# Reading a nanobody interface on a DUF4352 protein

The target, a DUF4352 domain-containing protein from a Dehalococcoidia bacterium: MGIMFALYGLPPILRAIYGEETIAAGETYEGDGRVIRVVSVDRVTEPELYLVTLAITSNKTWDVGRETFQLEISTQDEWIPAMEADGRPATSFDFVLGEPRELLLQFEAPLRVDARPVELHVTDPRLAFELEGIE

The starting nanobody (VHH): QVQLVESGGGLVQAGGSLRLSCAASRSVSRLFYMGWYRQAPGKQRELVADIFESGYTRYADSVKGRFTIARDNAKNTAYLQMNSLKPEDTAVYYCNAIKLGSRIEYLWGQGTQVTVSS

Computed backbone of the complex, before any changes:
Amino acid sequence: MGIMFALYGLPPILRAIYGEETIAAGETYEGDGRVIRVVSVDRVTEPELYLVTLAITSNKTWDVGRETFQLEISTQDEWIPAMEADGRPATSFDFVLGEPRELLLQFEAPLRVDARPVELHVTDPRLAFELEGIE
Amino acid sequence: QVQLVESGGGLVQAGGSLRLSCAASRSVSRLFYMGWYRQAPGKQRELVADIFESGYTRYADSVKGRFTIARDNAKNTAYLQMNSLKPEDTAVYYCNAIKLGSRIEYLWGQGTQVTVSS
């Protein structure tokens, strides 16, 4: 069974099924009918929030649910799901096919001096965006 | 250059009411977040109440049921209605805001004194 050794050279869809694709900070993901880039990451102390701005175009119907976007913070074991503007976990986002949009994602977490946002995880397509160095 | 201007502070007797206002100096864009914080002498600044552009609100436990925050998005103005005031509400009250744009901007007012006497 050499499937894991042979992952490079497989179609991109099959690699996404077998694993999470890591996107370097500031780079754009293009695949699976989606174009996604992390534009900015901001740490706010009053109120205590992490704000992540995404640039997104979806060329297919995309059912974004409450756990689609999750933030990994260096001092936390569990990933934090995005919140709606009313402070509850996100339940949906509405996309017009092919239309570029910017989305502001909010993540509520206690701020620690030594905490850093590490990666933004996307569950579909399965991605991790490295956040170090994004302003 | 948006600046925040607080008003409505003053001296009031315990049990009385005050209404604080926080207005942006220009209405060139909507504010994502507006909040009221307060600081009493010798204490750290604490959240009193805040409100997001969506209408979502939060209150410190010490003011729940007595204070009400509201906003007028067209005027980029937040209001803090303070009822049943107590001497322990005495503090300098600060307004802050978060403005969205090509960069996220963080704004603070200069503060307004609220003094509640017995």
């Amino acid at each position: 069974m050499g499937i894991m050794f042979a992952l490079y050279g497989l179609p991109p869809i099959l690699r996404a099924i077998y694993g999470e694709e890591t996107i370097a900070a500031g780079e754009t993901y293009e695949g699976d009918g989606r174009v996604i880039r992390v534009v900015s990451v901001d740490r706010v102390t009053e109120p205590e929030l992490y704000l992540v701005t995404l640039a997104i175009t979806s060329n297919k119907t995309w059912d974004v649910g409450r756990e689609t976007f999750q933030l990994e913070i260096s001092t936390q074991d569990e990933w934090i799901p995005a919140m709606e503007a009313d402070g509850r976990p996100a339940t949906s986002f509405d996309f017009v096919l092919g239309e570029p949009r910017e989305l502001l994602l909010q993540f509520e977490a206690p701020l620690r001096v030594d905490a850093r946002p590490v990666e933004l995880h996307v569950t579909d397509p399965r991605l991790a965006f490295e956040l170090e160095g994004i302003e | 250059q948006v600046q925040l201007v607080e008003s409505g502070g003053g001296l009031v007797q315990a049990g009385g009411s005050l209404r604080l206002s926080c207005a942006a100096s220009r209405s060139v864009s909507r504010l994502f977040y507006m909040g009221w914080y307060r600081q009493a002498p010798g204490k750290q600044r604490e959240l009193v109440a805040d409100i997001f552009e969506s209408g979502y609100t939060r209150y410190a436990d010490s003011v729940k049921g007595r204070f009400t925050i509201a906003r007028d998005n067209a005027k980029n103005t937040a209001y803090l209605q303070m009822n049943s005031l107590k001497p322990e509400d005495t503090a300098v009250y600060y307004c802050n805001a978060i403005k969205l744009g090509s960069r996220i901007e963080y704004l603070w007012g200069q503060g307004t004194q609220v003094t509640v006497s017995s």

The site combined exposed nonpolar side chains on the target (Val44, Pro47, Leu49, Leu51 and Leu104) with polar Gln106 and acidic Asp42, Glu46 and Glu108. All three of the nanobody's binding loops, CDR1 to CDR3, took part, and its framework residues Tyr37, Arg45 and Trp108 gathered around target Glu46. Residues are numbered sequentially along each chain, without an antibody numbering scheme.

Every structure and binding effect described here was computed, and none was measured. Each step altered the working design, meaning the best sequence up to that point.

## The CDR2 side of the site

Step 1 made the CDR2 change Phe52→Tyr, and predicted binding was about the same. Phenylalanine had rested against target Leu49, whereas tyrosine lay against Met83 and Gln106, and binder Ile104 lost its contact with target Asp42. Gains and losses may have cancelled. The change was not kept.

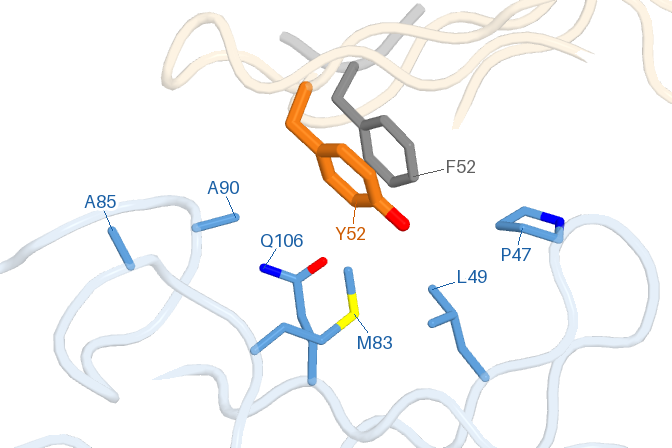
Phe52→Tyr, with the old side chain in gray, the new one in orange and target residues, including Leu49, Met83 and Gln106, in blue. These views use one predicted model apiece and draw its polar contacts as dashes; only those that persist from model to model count as bonds in the text.

Step 2, Ser54→His in the same loop, was roughly level by the score. Serine had only grazed target Ala85, while the larger histidine settled against Ala85 and Ala90. Covering these small side chains apparently added little, and serine stayed.

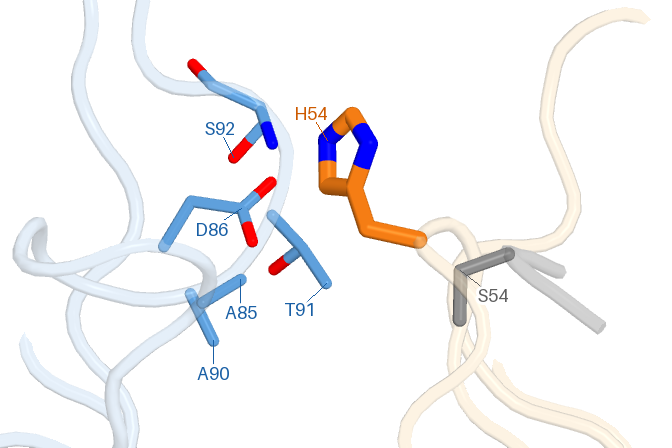
Ser54→His beside target Ala85, Asp86 and Ala90.

Step 3 paired Phe52→Leu with Asn96→Val in CDR3, and predicted binding was far weaker. The pair removed both the ring on target Leu49 and the amide that hydrogen-bonded to the backbone of target Glu46. The variant could not be placed reliably on the target, and either loss could have been responsible.

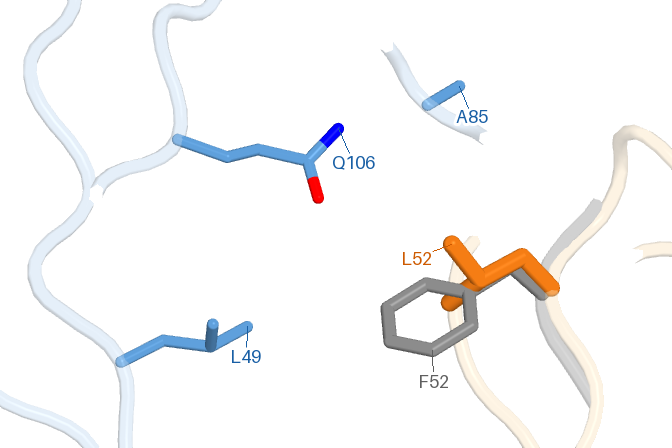
Phe52→Leu, laid onto the working design's pose, near target Leu49, Ala85 and Gln106.

## Target Pro47 and the surrounding surface

Step 4 combined Tyr33→Arg in CDR1 with Tyr106→Arg in CDR3, giving what was expected to be a much weaker binder. The tyrosines had covered target Pro47 and Val44, respectively. Arginines might seem suited to an acidic target, but no dependable binding arrangement emerged with them in place of the rings.

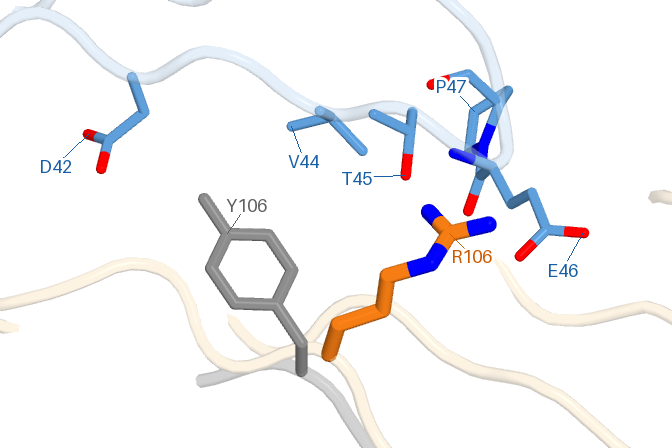
Tyr106→Arg, overlaid on the working design's pose, near target Asp42, Val44 and Thr45.

Step 5 tried Tyr33→Phe alone, which was far inferior by the score. Phenylalanine retained the ring that had lain against target Pro47, yet the complex became uncertain. This suggested that the hydroxyl mattered, although the original contact did not explain why.

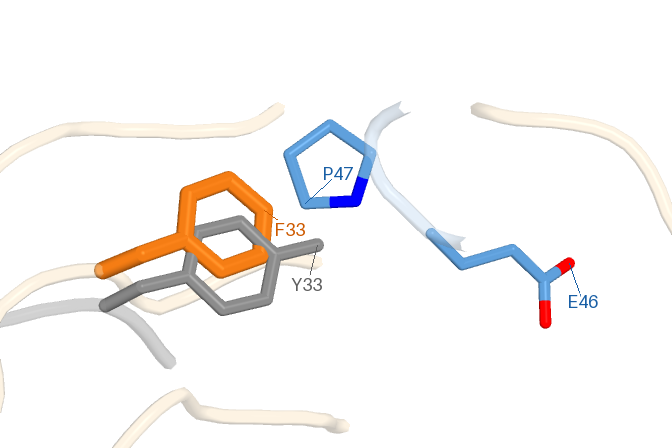
Tyr33→Phe next to target Glu46 and Pro47.

With Tyr33→Met and Ser54→Tyr in step 6, predicted binding was much weaker. A flexible chain replaced the ring on target Pro47, and a bulky ring replaced the serine at the edge of target Ala85. Their new contacts could not be trusted. Given step 5, losing Tyr33 may have been enough.

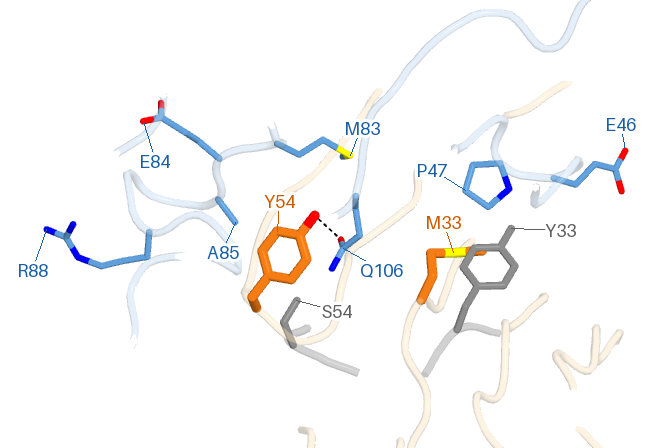
Tyr33→Met and Ser54→Tyr, with target residues including Pro47, Glu84 and Ala85.

Step 7 introduced Tyr56→Asp in CDR2 and Ile104→Arg in CDR3, and the variant was greatly inferior by the score. Tyr56 had only brushed target Ala85, while Ile104 had leaned on target Asp42 and Leu51. No convincing fit was found. Lost nonpolar contact or an added acid near an acidic surface could each have contributed.

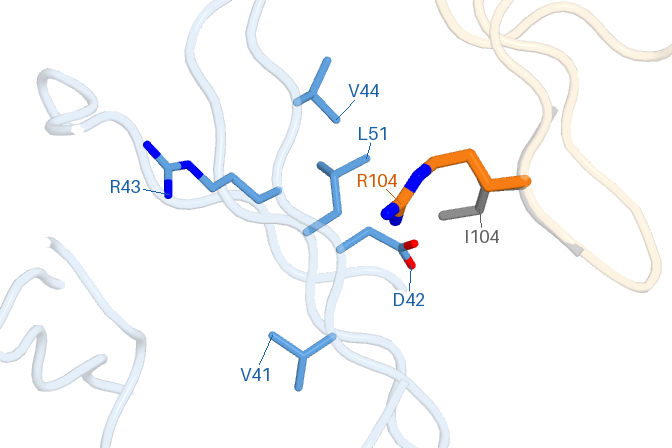
Ile104→Arg, placed on the working design's pose, near target Asp42, Val44 and Leu51.

Step 8 isolated Tyr33→Arg, and predicted binding was again far weaker. Without the tyrosine on target Pro47, the nanobody had no well-defined position, despite the possible attraction between arginine and nearby target Glu46. This change alone could therefore have accounted for step 4.

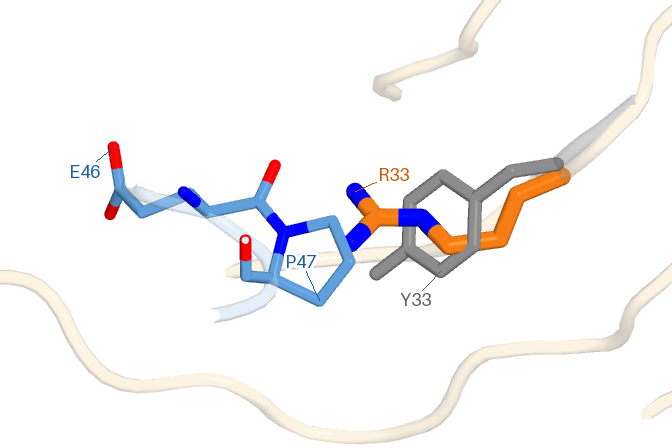
Tyr33→Arg, superimposed on the working design's pose, beside target Glu46 and Pro47.

## CDR3 and the target stretch from Asp42 to Pro47

The Asn96→Asp variant of step 9 was expected to be a far weaker binder. Asparagine had hydrogen-bonded to the backbone of target Glu46. Aspartate offered a similar shape, but lacked the amide donor and brought a negative charge toward a glutamate. Both explanations remained inferences, since the variant's placement was unreliable.

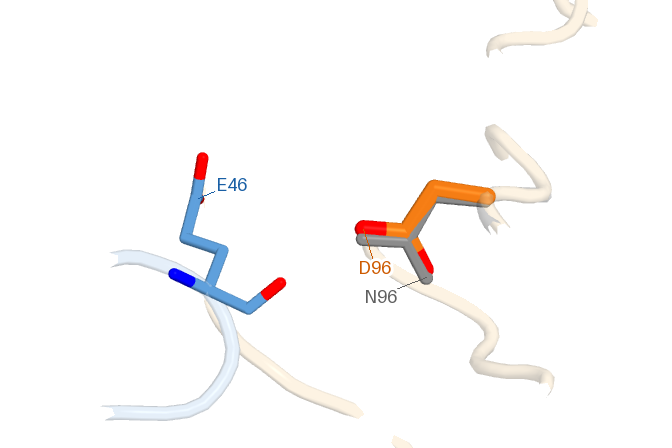
Asn96→Asp, laid onto the working design's pose, beside target Glu46.

Step 10 joined Ile104→Lys to Tyr106→Ser and was far inferior by the score. Isoleucine had touched target Asp42 and Leu51, and tyrosine had covered Val44. Giving up both nonpolar surfaces may have loosened CDR3, but there was no trustworthy complex, and the two effects could not be separated.

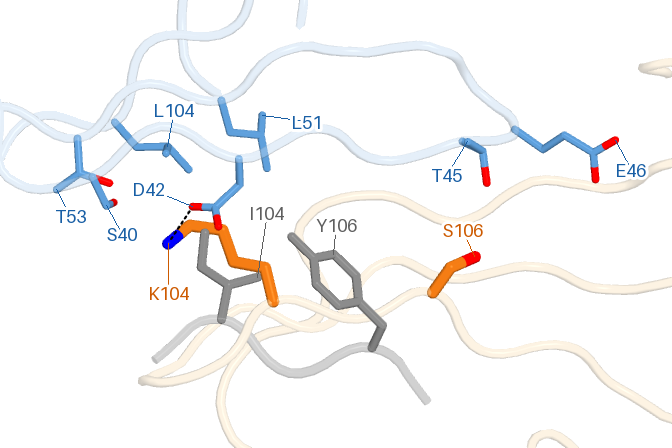
Ile104→Lys and Tyr106→Ser, with target residues including Asp42, Thr45 and Leu51.

Step 11 made the CDR3 change Ile98→Leu, and predicted binding was stronger. Isoleucine had scarcely reached target Val44 and Pro47, whereas leucine nestled against both. Binder Tyr106 also gained a hydrogen bond to the backbone of target Thr45. Moving the side chain's branch one carbon outward probably improved the fit to this nonpolar patch. The Leu98 variant became the working design.

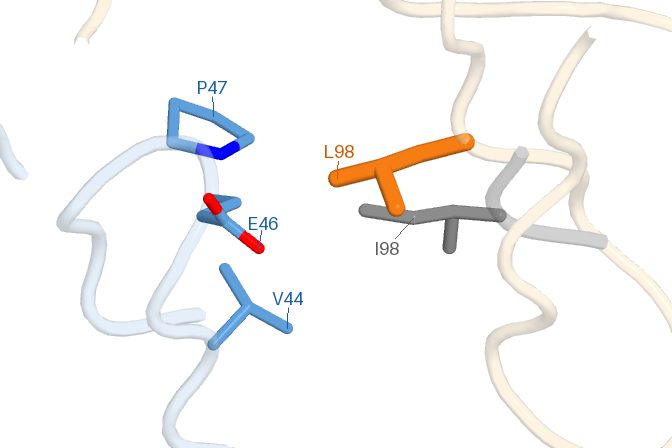
Ile98→Leu beside target Val44, Glu46 and Pro47.

## The binding loops, target Gln106 and neighboring patches

Step 12 added Phe32→Tyr in CDR1 and Asn96→Gln to the Leu98 design, and the result was expected to be a much weaker binder. In the working design, Phe32 sat against target Leu51, Leu104 and Gln106, and Asn96 still bonded to the target's Glu46 backbone. An extra hydroxyl or a longer amide might have fitted poorly, but the model was too uncertain to tell.

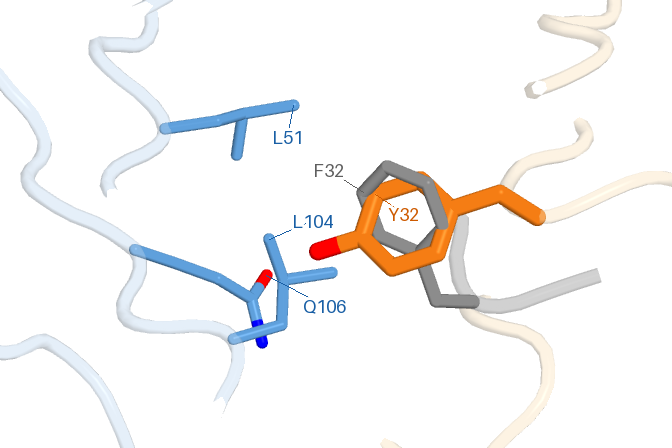
Phe32→Tyr near target Leu51, Leu104 and Gln106.

In step 13, the CDR2 pair Asp50→Asn and Ser54→Gly proved far inferior by the score. Asp50 had made only glancing contact with target Pro47. Ser54, however, was well engaged in the Leu98 design: it hydrogen-bonded to target Glu84, shared a backbone hydrogen bond with Gly87, and touched Arg88 and Pro89. The variant had no credible placement. Losing serine's hydroxyl was one plausible cause, though Asp50 may also have mattered.

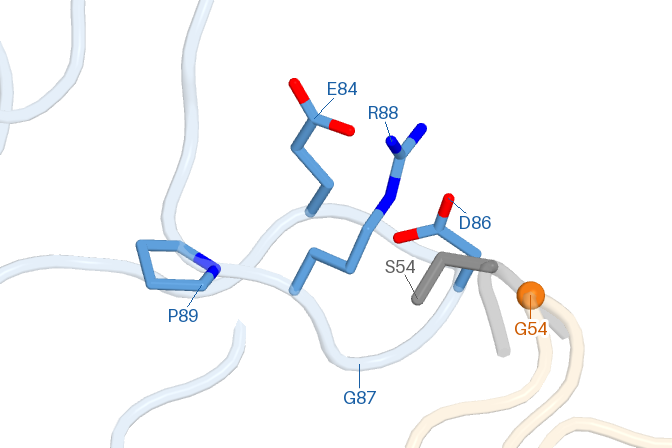
Ser54→Gly beside target Glu84, Gly87, Arg88 and Pro89.

Step 14 brought together Tyr33→Ala and the CDR3 change Leu100→Asn, and predicted binding became much weaker. Alanine removed the ring from target Pro47, while asparagine put a polar group where leucine had met target Leu104. The binding geometry was unresolved. The result matched the other Tyr33 replacements and said little about Leu100 itself.

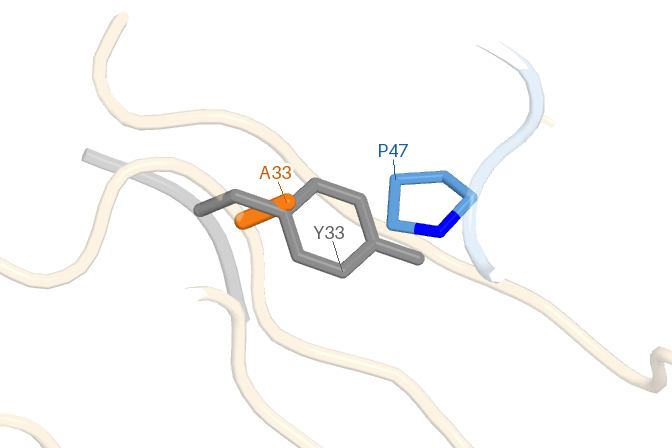
Tyr33→Ala next to target Pro47.

Step 15 tested Phe32→Tyr by itself, and it was far inferior by the score. Tyrosine kept the contacts with target Leu104 and Gln106 and added a hydrogen bond to Gln106, but no longer reached Leu51. The nanobody also shifted: its Phe52 lost contact with target Glu84, its Ser54 lost the hydrogen bond to that residue, and its Leu98 left target Pro47. The new bond apparently could not repay these losses.

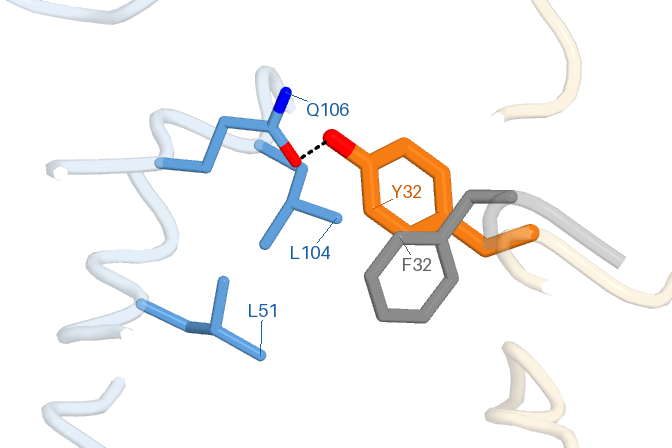
Phe32→Tyr with target Leu51, Leu104 and Gln106.

Step 16 combined Phe52→Trp with Tyr106→Lys, and the variant was expected to be a stronger binder. Tryptophan preserved the contacts that phenylalanine made with target Leu49, Met83 and Glu84 in the working design, and replaced simple contact with Gln106 by a hydrogen bond. Lysine gave up tyrosine's contact with target Val44, kept the bond to the Thr45 backbone and formed another to Thr45. Binder Phe32 lost its contact with target Leu51. The new hydrogen bonds may have outweighed the lost packing, but neither change could be credited alone. Both were kept.

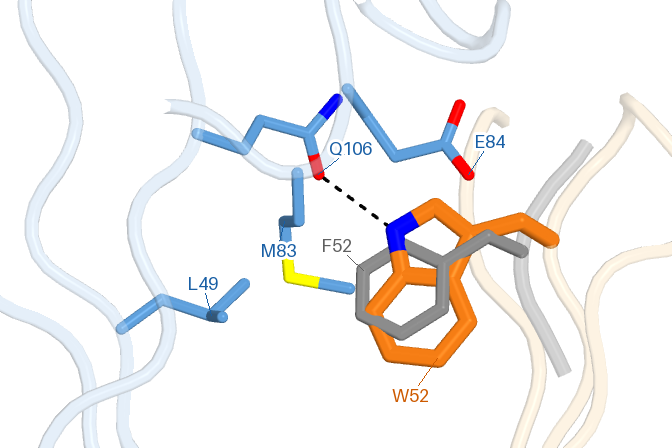
Phe52→Trp among target Leu49, Met83, Glu84 and Gln106.

## The whole interface

The best design carried Phe52→Trp, Ile98→Leu and Tyr106→Lys. Its predicted binding was far stronger than that of the starting nanobody, and its interface was modelled with moderate confidence.

Its sequence: QVQLVESGGGLVQAGGSLRLSCAASRSVSRLFYMGWYRQAPGKQRELVADIWESGYTRYADSVKGRFTIARDNAKNTAYLQMNSLKPEDTAVYYCNALKLGSRIEKLWGQGTQVTVSS

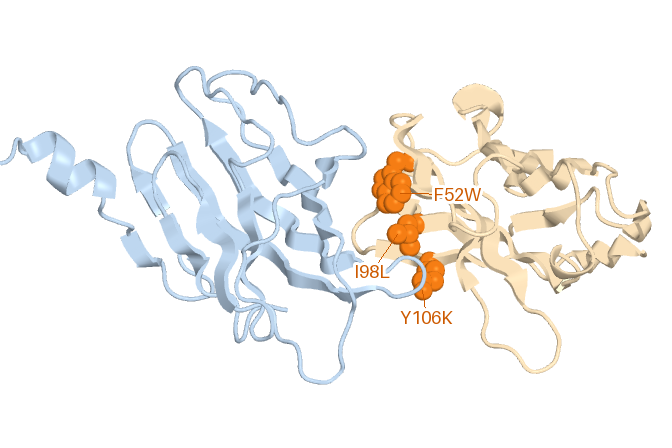
The whole final complex, with the target in pale blue, the binder in pale orange and the changed side chains Trp52, Leu98 and Lys106 as orange spheres.

The predictions favored close nonpolar contact, with binder Tyr33 and Leu98 on target Pro47, Phe32 on target Leu104, and Ile104 on target Leu51. Around target Glu46, they favored a neutral asparagine at binder position 96, bonded to the backbone. Binder Tyr37 and Trp108 also touched Glu46, while Arg45 and Arg58 formed salt bridges with target Glu46 and Glu108, respectively, although none of these was varied.

In CDR2, the favored design had a large aromatic side chain at position 52, spanning target Leu49 and Met83 and bonding to Gln106, and a small hydroxyl side chain at position 54 for target Glu84. Binder position 106 accepted a lysine bonded to target Thr45, at least alongside Trp52.

The clearest changes to avoid, by these predictions, were replacing binder Tyr33, adding a hydroxyl to Phe32 and putting aspartate at position 96. Pairs that placed a positive charge at position 104 also fared badly, though that change was never isolated. Even chemically similar replacements could carry large predicted costs at this site, where the favored side chains appeared to need both a close fit and suitable hydrogen-bonding groups.